The target is a NIPSNAP family protein from Actinomycetes.

Target sequence: MTAAPPRPIPVDVLDLVVLPAPDVDPWLESWRAEYLPGARERGLAVERVWRSWAGPDTVAVRILWSVRDTGAFYAARSAANRDPRVPAFWARTDAIAVERDRQVLQPVAEVPA

Starting binder, a nanobody numbered sequentially along its chain: QVKLQESGGGLVQPGESLTLSCAVSVRSLTLSRMGWYRQAPGKQREMVASIQEDGITDYLDSVKGRFTVSRDNTKNTVKLQMNSLKPEDTAIYYCNALIEGLFSEKSYWGQGTQVTVSS

The predicted pose of the binder on its target:
């Protein structure tokens, strides 16, 4: 008797980009037009986008993505590293961003009420 | 604990050369993209040169042919050879490194080093 194949465990990805306040809306437009389509092709699905104040003149943008599993995430990372549009987008972002970070998150099962 | 330490800035005459160096202190993490940015007073920061883990480079148009970025993965260093310097190259130069961990991708910055080309 063979065991059933393991079920995929979804992976969340959280991007943080802290920007000067006037740059937020133009950055989101460029992200939507230039980054998002490729990210979707690589298997990242947008779940939510937030903004919040990070300081008097800065705003934090947070983007939550979901990915089918850990293997799909590393395949997406590998494909992104081979696509020259991706480092170009992030290089433009880094010219204006105060801070930028991506975290890979695994769900915590059973959080008691 | 990731630290980036730049060196090699200074004051030079037009046409002279400088080499910037950046050492990245990292253990058990992958250095992905490394590079150099600069910011002159009153101007937006701009990417000058970048180099990927596999050696693919990219350059700001105004420095192509004059600047060369290279990396030594055994020493975790990135260098910028700056030839034929012009007053327009005067800026604070920042080292940048993207570090990929199992559960993170984070961009780190050095403190900056001043390059001044007299006019």
């Amino acid at each position: 008797m063979t065991a059933a194949p393991p079920r995929p465990i979804p992976v969340d990805v959280l991007d943080l980009v802290v920007l000067p306040a006037p740059d937020v809306d133009p950055w989101l437009e460029s992200w939507r037009a230039e980054y998002l389509p490729g990210a979707r092709e690589r298997g990242l699905a947008v779940e939510r986008v937030w903004r919040s104040w990070a300081g008097p003149d800065t705003v934090a943008v947070r983007i939550l993505w979901s990915v089918r599993d850990t293997g799909a995430f590393y395949a997406a990372r590998s494909a992104a590293n081979r696509d020259p549009r991706v480092p170009a987008f992030w290089a433009r972002t880094d010219a204006i961003a105060v801070e930028r970070d991506r975290q890979v998150l695994q769900p915590v099962a059973e959080v008691p009420a | 604990q990731v630290k980036l330490q730049e060196s090699g800035g200074g004051l030079v005459q037009p046409g002279e050369s400088l080499t910037l160096s950046c050492a990245v202190s990292v253990r058990s993490l992958t250095l992905s993209r490394m590079g150099w940015y600069r910011q002159a007073p009153g101007k937006q920061r701009e990417m000058v040169a970048s180099i990927q883990e596999d050696g693919i480079t990219d350059y700001l148009d105004s420095v192509k042919g004059r600047f060369t970025v290279s990396r030594d993965n055994t020493k975790n260093t990135v260098k910028l050879q700056m030839n034929s310097l012009k007053p327009e190259d005067t800026a604070i130069y920042y080292c940048n490194a993207l570090i990929e961990g199992l559960f993170s991708e984070k961009s780190y910055w050095g403190q900056g080093t001043q390059v001044t080309v007299s006019s």

All structures and binding effects described here come from computation rather than measurement.

## Step 1: L102F

Say we engineer L102F into the starting binder. Gain, loss, or no real change in binding?

Prediction: Loss.

Binder Leu102, in the CDR3 loop, makes a backbone hydrogen bond to target Tyr74. Phenylalanine keeps that bond, but its ring adds no contact. The contacts do not explain the loss. The starting design remains the parent, the best design so far, on which each step builds.

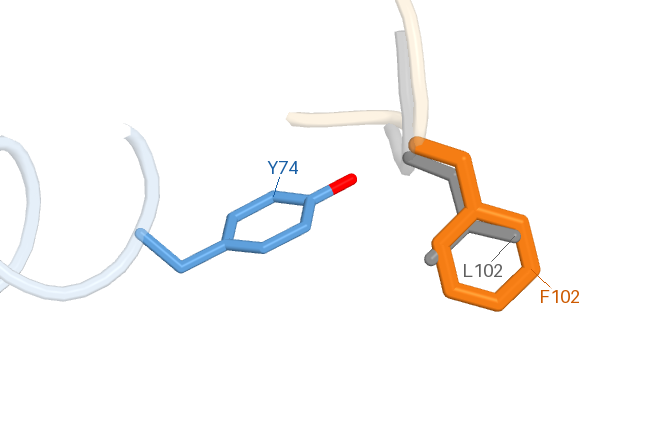
L102F near target Tyr74, with the old side chain gray, the new one orange and target residues blue. In every panel, a dashed line is a polar contact in that particular model; the text goes by what most predictions agree on, which may be fewer bonds.

## Step 2: L102A+K106Y+S107A

Rank L102A+K106Y+S107A against the parent: which binds the target more strongly?

Prediction: The parent, by a wide margin.

In the parent's CDR3, Leu102 bonds to target Tyr74, Lys106 rests against target Asp101, and Ser107 grazes target Asp94 and Arg100. The variant cannot be placed reliably on the target. Removing a positive charge beside an aspartate may hurt, but the three effects cannot be separated.

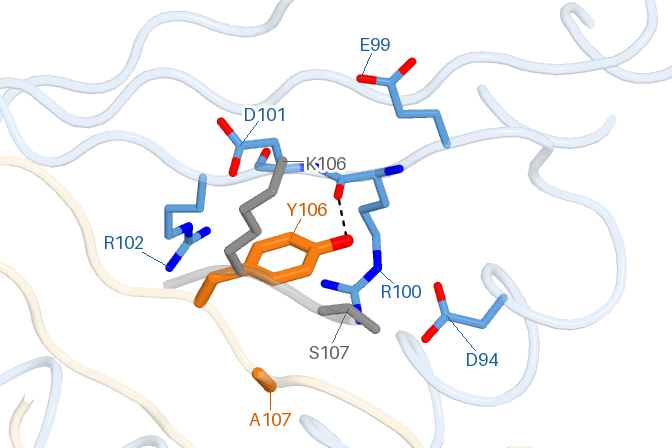
K106Y and S107A with target Asp94, Glu99, Arg100, Asp101 and Arg102.

## Step 3: R33H+K106E+S107E

Does R33H+K106E+S107E reduce binding to the target?

Prediction: Yes, it reduces it sharply.

Binder Arg33, in CDR1, forms a salt bridge with target Asp94, though it also lies near the like charge of target Arg100. The variant trades it for a mostly neutral histidine and puts two glutamates at positions facing target Asp101 and Asp94. No convincing complex emerges. Charge repulsion is a plausible cause, with no single substitution to blame.

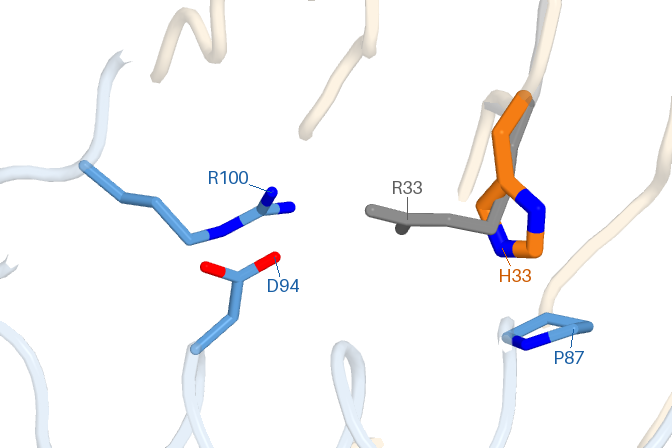
R33H laid onto the parent's pose, with target Pro87, Asp94 and Arg100.

## Step 4: E100D+F103A+K106N

Does the E100D+F103A+K106N variant lose or gain affinity relative to the parent?

Prediction: It loses a great deal of affinity.

Binder Glu100 lies against target Arg77 and hydrogen-bonds to target Asn81. Binder Phe103 packs against target Val104 and pairs with it backbone to backbone. Shortening both side chains, along with Lys106 beside target Asp101, leaves the binding arrangement uncertain. The changes may weaken several CDR3 contacts at once.

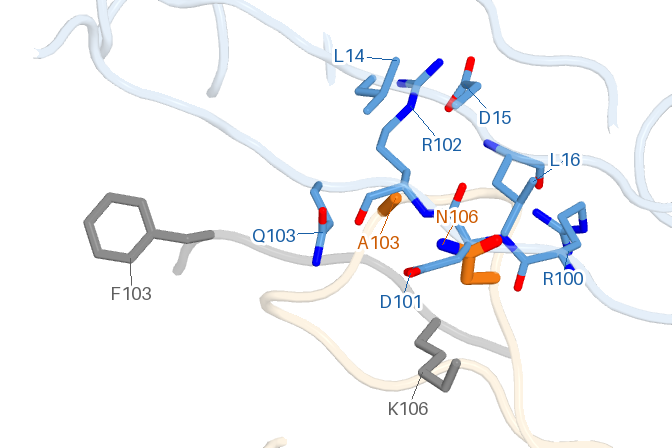
F103A and K106N laid onto the parent's pose, with target Leu14 to Leu16 and Arg100 to Gln103.

## Step 5: F103S

Suppose we put F103S into the binder. Gain, loss, or no real change?

Prediction: Loss.

Serine keeps the backbone hydrogen bond with target Val104 but lacks the ring that lay against it. Next door, binder Ser104 loses its backbone bond to target Arg77. A large side chain at 103 may therefore help hold the neighboring loop in place.

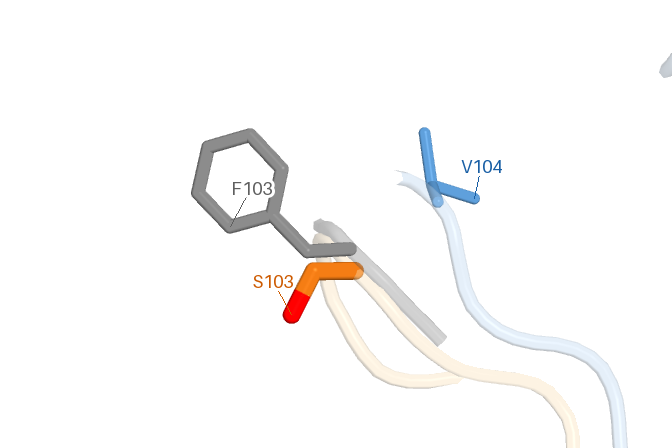
F103S beside target Val104.

## Step 6: G101D

Which binds more strongly, the G101D variant or the parent?

Prediction: The parent binds more strongly.

Binder Gly101, in CDR3, hydrogen-bonds through its backbone to target Arg77. Aspartate preserves this bond but forms no salt bridge with the arginine, so its charge gains no partner on the target. The contacts leave the decline unexplained, and the parent stands.

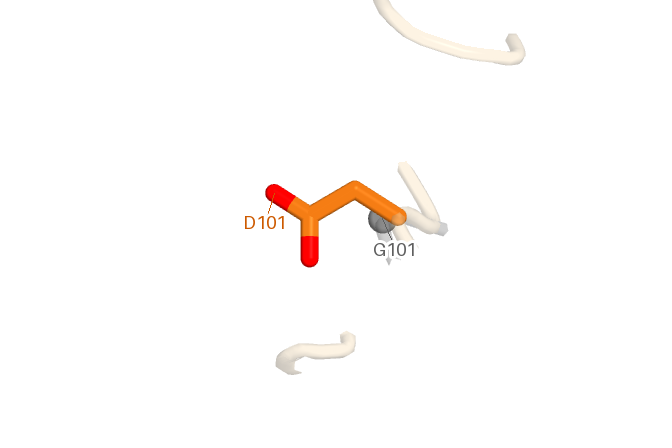
G101D, with no target residue close enough to be drawn.

## Step 7: Q52S+D58T+L98Y

Does Q52S+D58T+L98Y reduce binding to the target?

Prediction: No, it increases it.

In CDR2, Gln52 only brushes target Asn81 and Pro87, while Ser52 has no lasting contact. Neither Asp58 nor Thr58 engages the target. In CDR3, Leu98 has no stable contact either, but Tyr98 reaches target Arg100 and packs against it. Elsewhere, binder Lys106 gains a salt bridge with target Glu99, and binder Ser104 loses its bond to target Arg77.

Aromatic rings sit well against arginine, making Tyr98 a likely contributor, although it is not tested alone. All three substitutions are carried forward in the new parent.

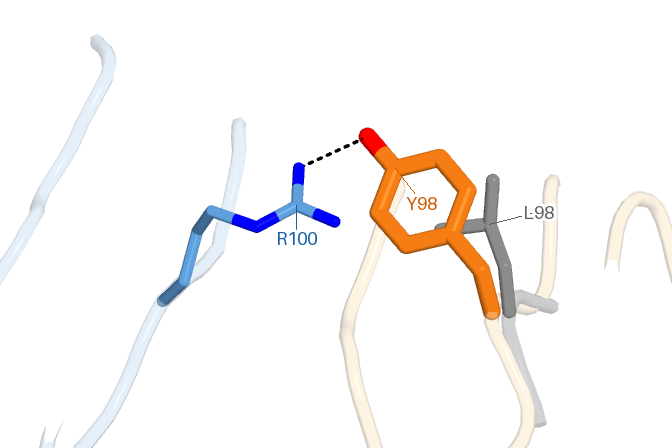
L98Y beside target Arg100.

## Step 8: S107E

Does S107E lose or gain affinity relative to this parent?

Prediction: It loses affinity heavily.

Binder Ser107 now shares a backbone hydrogen bond with target Arg100, part of a target strand. With glutamate here, the binder finds no dependable position. One might expect attraction to the arginine, but target Asp94 is also near, and a long acidic side chain may be both crowded and repelled.

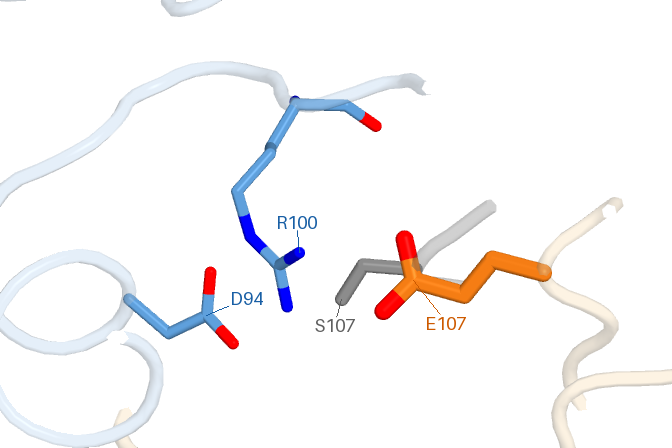
S107E with target Asp94 and Arg100.

## Step 9: F103S

Say we engineer F103S into the current parent. Gain, loss, or no real change?

Prediction: Loss.

As in step 5, the backbone bond with target Val104 survives and the side-chain packing goes. This time binder Lys106 also loses its salt bridges with target Glu99 and Asp101. In both backgrounds, serine appears to unsettle other parts of CDR3.

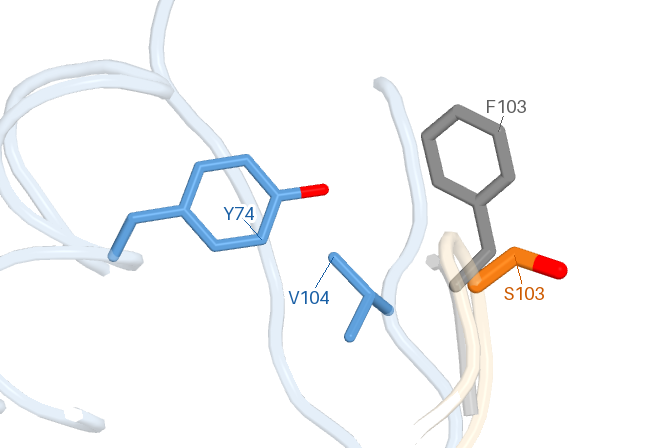
F103S with target Tyr74 and Val104.

## Step 10: F103Y

Rank F103Y against the parent: which binds more strongly?

Prediction: Neither; they look equivalent.

Tyrosine retains the backbone bond with target Val104. Like serine, it gives up the packing against that valine, so this contact alone is unlikely to explain serine's penalty. An aromatic ring may matter more for supporting the loop's shape. The parent keeps Phe103.

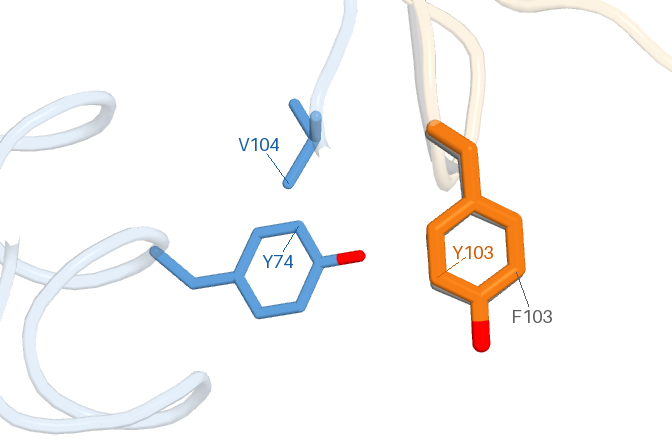
F103Y with target Tyr74 and Val104.

## Step 11: S107W

Does S107W reduce binding to the target?

Prediction: Yes, it reduces it greatly.

Tryptophan replaces the small serine whose backbone pairs with target Arg100, and the variant yields no trustworthy complex. Since uncharged tryptophan fares badly just as glutamate does, limited room is a more general explanation than charge.

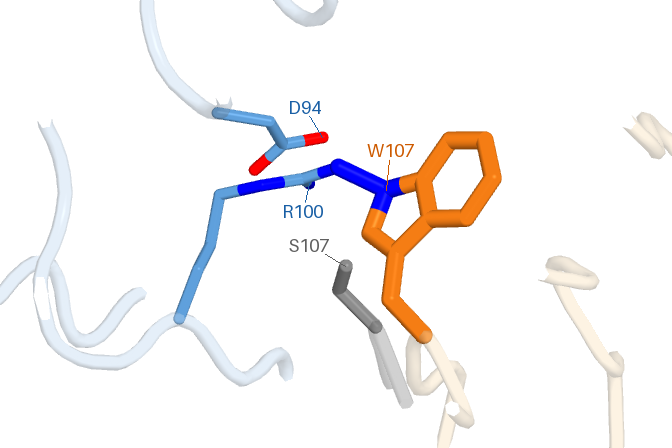
S107W with target Asp94 and Arg100.

## Step 12: S104L

Does the S104L variant lose or gain affinity relative to the parent?

Prediction: It gains a great deal of affinity.

Binder Ser104, in CDR3, makes only glancing contact with target Arg77, Arg102 and Val104. Leucine packs against Asp101 on the target strand. Meanwhile, binder Glu105 stops packing against target Arg77, and binder Lys106 loses its salt bridge with target Glu99.

Even a charged residue offers backbone and carbon surface for a nonpolar side chain to cover, and this closer fit apparently outweighs the lost contacts. S104L is carried forward in the new parent.

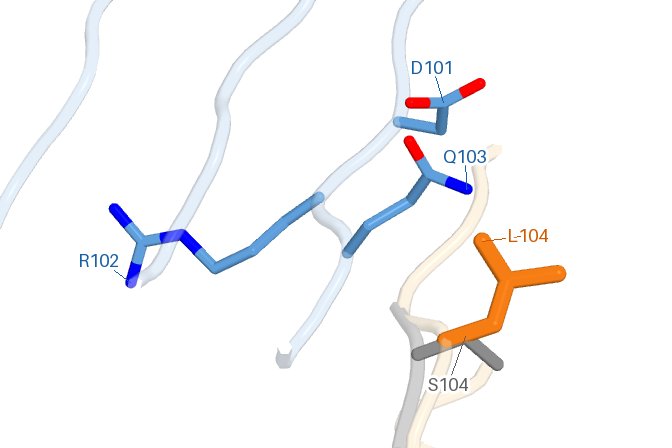
S104L with target Asp101, Arg102 and Gln103.

## Step 13: L31S+Y98G+F103L

Suppose we introduce L31S+Y98G+F103L. Gain, loss, or no real change?

Prediction: A large loss.

Binder Leu31, in CDR1, lightly touches target Arg77. Tyr98 lies against target Arg100, and Phe103 now contacts target Val104 only through the backbone. With all three side chains made smaller, the binder's placement becomes unreliable. Removing two aromatic rings could cost both packing and loop support, but their shares are unknown.

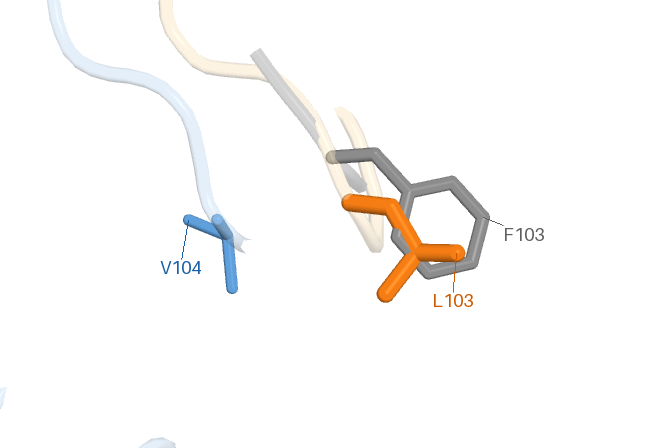
F103L beside target Val104.

## Step 14: Y98K+E105L+S107E

Which binds more strongly, the Y98K+E105L+S107E variant or the parent?

Prediction: The parent, by far.

Binder Glu105 forms a salt bridge with target Arg77, and both packs against target Arg102 and pairs with its backbone. Leucine cannot make that salt bridge, and lysine at 98 brings a positive charge toward target Arg100. No credible complex results. S107E already carries a large predicted penalty alone, so this step says little about the other two.

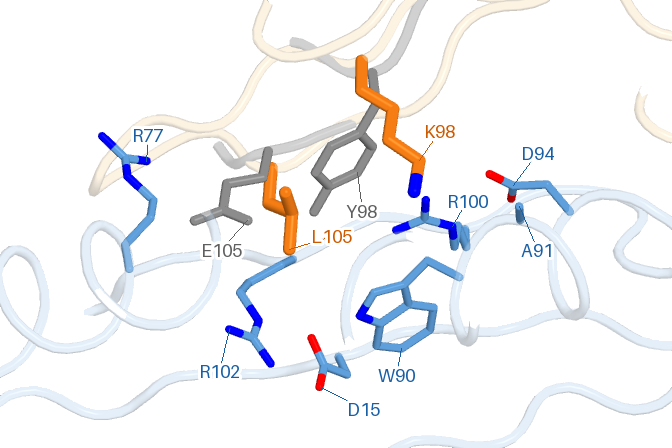
E105L and Y98K laid onto the parent's pose, with target residues including Arg77, Asp94, Arg100 and Arg102.

## Step 15: S107K

Does S107K reduce binding to the target?

Prediction: Yes, it reduces it severely.

Lysine packs against target Asp94 and forms a salt bridge with it, while binder Tyr37 gains a hydrogen bond to the backbone of target Ala91. However, Ser107's backbone bond with target Arg100 is gone, and the lysine sits near that arginine's like charge. Binder Gly101 and Leu102 lose their bonds to target Arg77 and Tyr74, and binder Lys106 loses its salt bridge with target Asp101. The new salt bridge seems to come at the price of displacing CDR3.

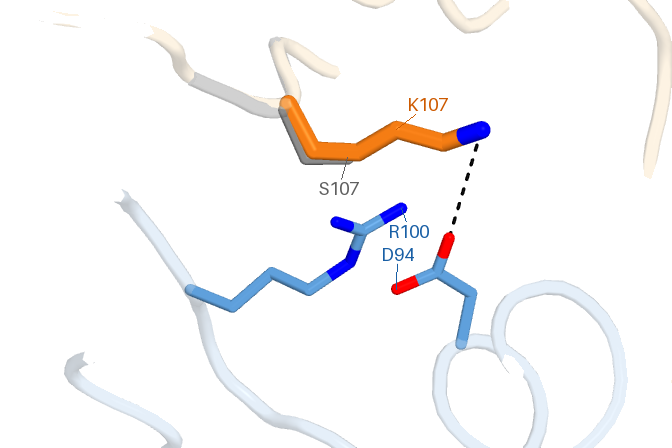
S107K with target Asp94 and Arg100.

## Step 16: G101N+F103S+S107V

Does G101N+F103S+S107V lose or gain affinity relative to the parent?

Prediction: It loses affinity.

Binder Asn101 only skims target Arg77, where glycine makes a backbone bond. Binder Glu100 and Leu102 also lose their bonds to target Asn81 and Tyr74. Ser103 still pairs with target Val104, and Val107 keeps the backbone bond with target Arg100 while adding packing against it.

Compact valine thus seems to fit at 107, though its own effect is unknown. F103S, unfavorable alone in earlier parents, may account for some of the decline.

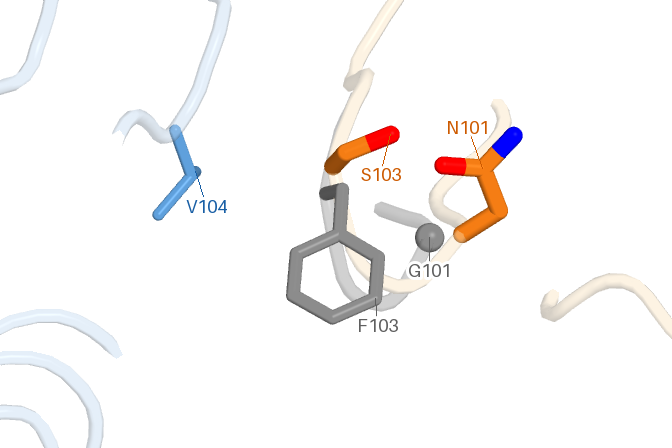
F103S and G101N, with target Val104.

## Step 17: E100Y+G101W+F103W

Say we engineer E100Y+G101W+F103W into the binder. Gain, loss, or no real change?

Prediction: No real change.

Binder Tyr100 keeps Glu100's packing against target Arg77 and its hydrogen bond to target Asn81, but not its salt bridge with the arginine. Trp101 preserves the backbone bond to Arg77, suggesting that size alone is not aspartate's problem in step 6. Trp103 keeps the backbone pairing with target Val104 and packs against target Thr70 and Val104. Binder Glu105 also regains its packing against Arg77. The extra packing may offset the lost salt bridge, and the parent is retained.

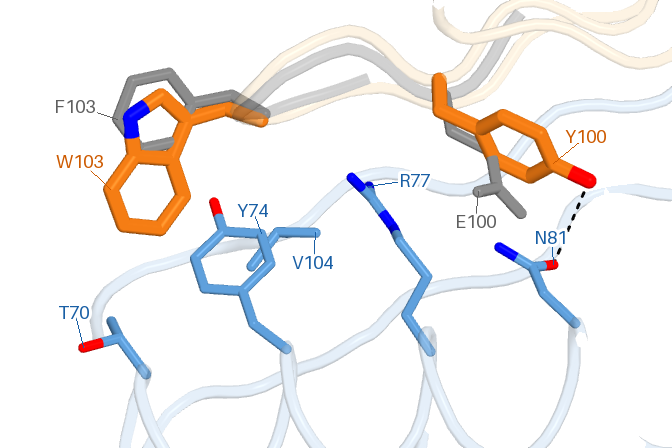
F103W and E100Y with target Thr70, Tyr74, Arg77, Asn81 and Val104.

## The resulting design

The best design is the one from step 12, carrying Q52S+D58T+L98Y+S104L. It is predicted to bind far better than the start, and its interface is modelled with confidence.

Final sequence: QVKLQESGGGLVQPGESLTLSCAVSVRSLTLSRMGWYRQAPGKQREMVASISEDGITTYLDSVKGRFTVSRDNTKNTVKLQMNSLKPEDTAIYYCNAYIEGLFLEKSYWGQGTQVTVSS

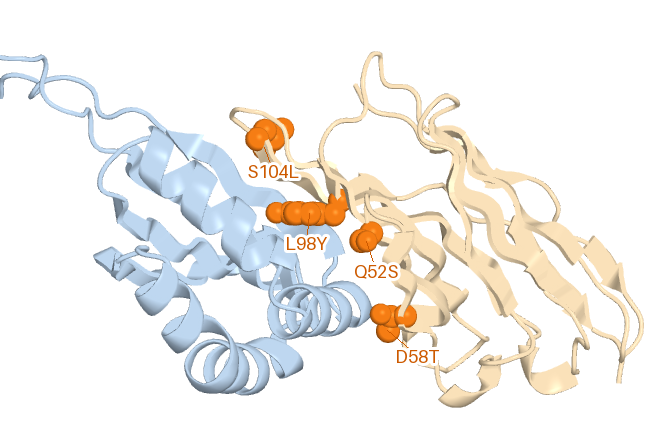
The whole final complex, with the target pale blue, the binder pale orange and the side chains that differ from the start as orange spheres.

## What this target wants

The predictions favor a CDR3 that runs along the target strand, with binder positions 103, 105 and 107 pairing backbone to backbone with target Val104, Arg102 and Arg100. Along this stretch they favor an aromatic residue at 103, leucine at 104 against target Asp101, and a small residue such as serine at 107. The best design also places Tyr98 against target Arg100 and Lys106 in a salt bridge with target Asp101, though neither is tested alone.

On the target's helical surface, binder Glu100 and Glu105 pair with the charge of Arg77, Glu100 also bonds to Asn81, and the backbones of binder Gly101 and Leu102 hold Arg77 and Tyr74. Binder Arg33 rests against target Pro87. Framework residues Tyr37, Gln44, Arg45 and Trp109, never varied here, cover target Asp94 to Ala97.

The predictions disfavor long or bulky side chains at binder position 107 whatever their charge, serine at 103, aspartate at 101 and phenylalanine at 102. Above all, they favor added packing that leaves the backbone pairing intact over a new salt bridge that disrupts it.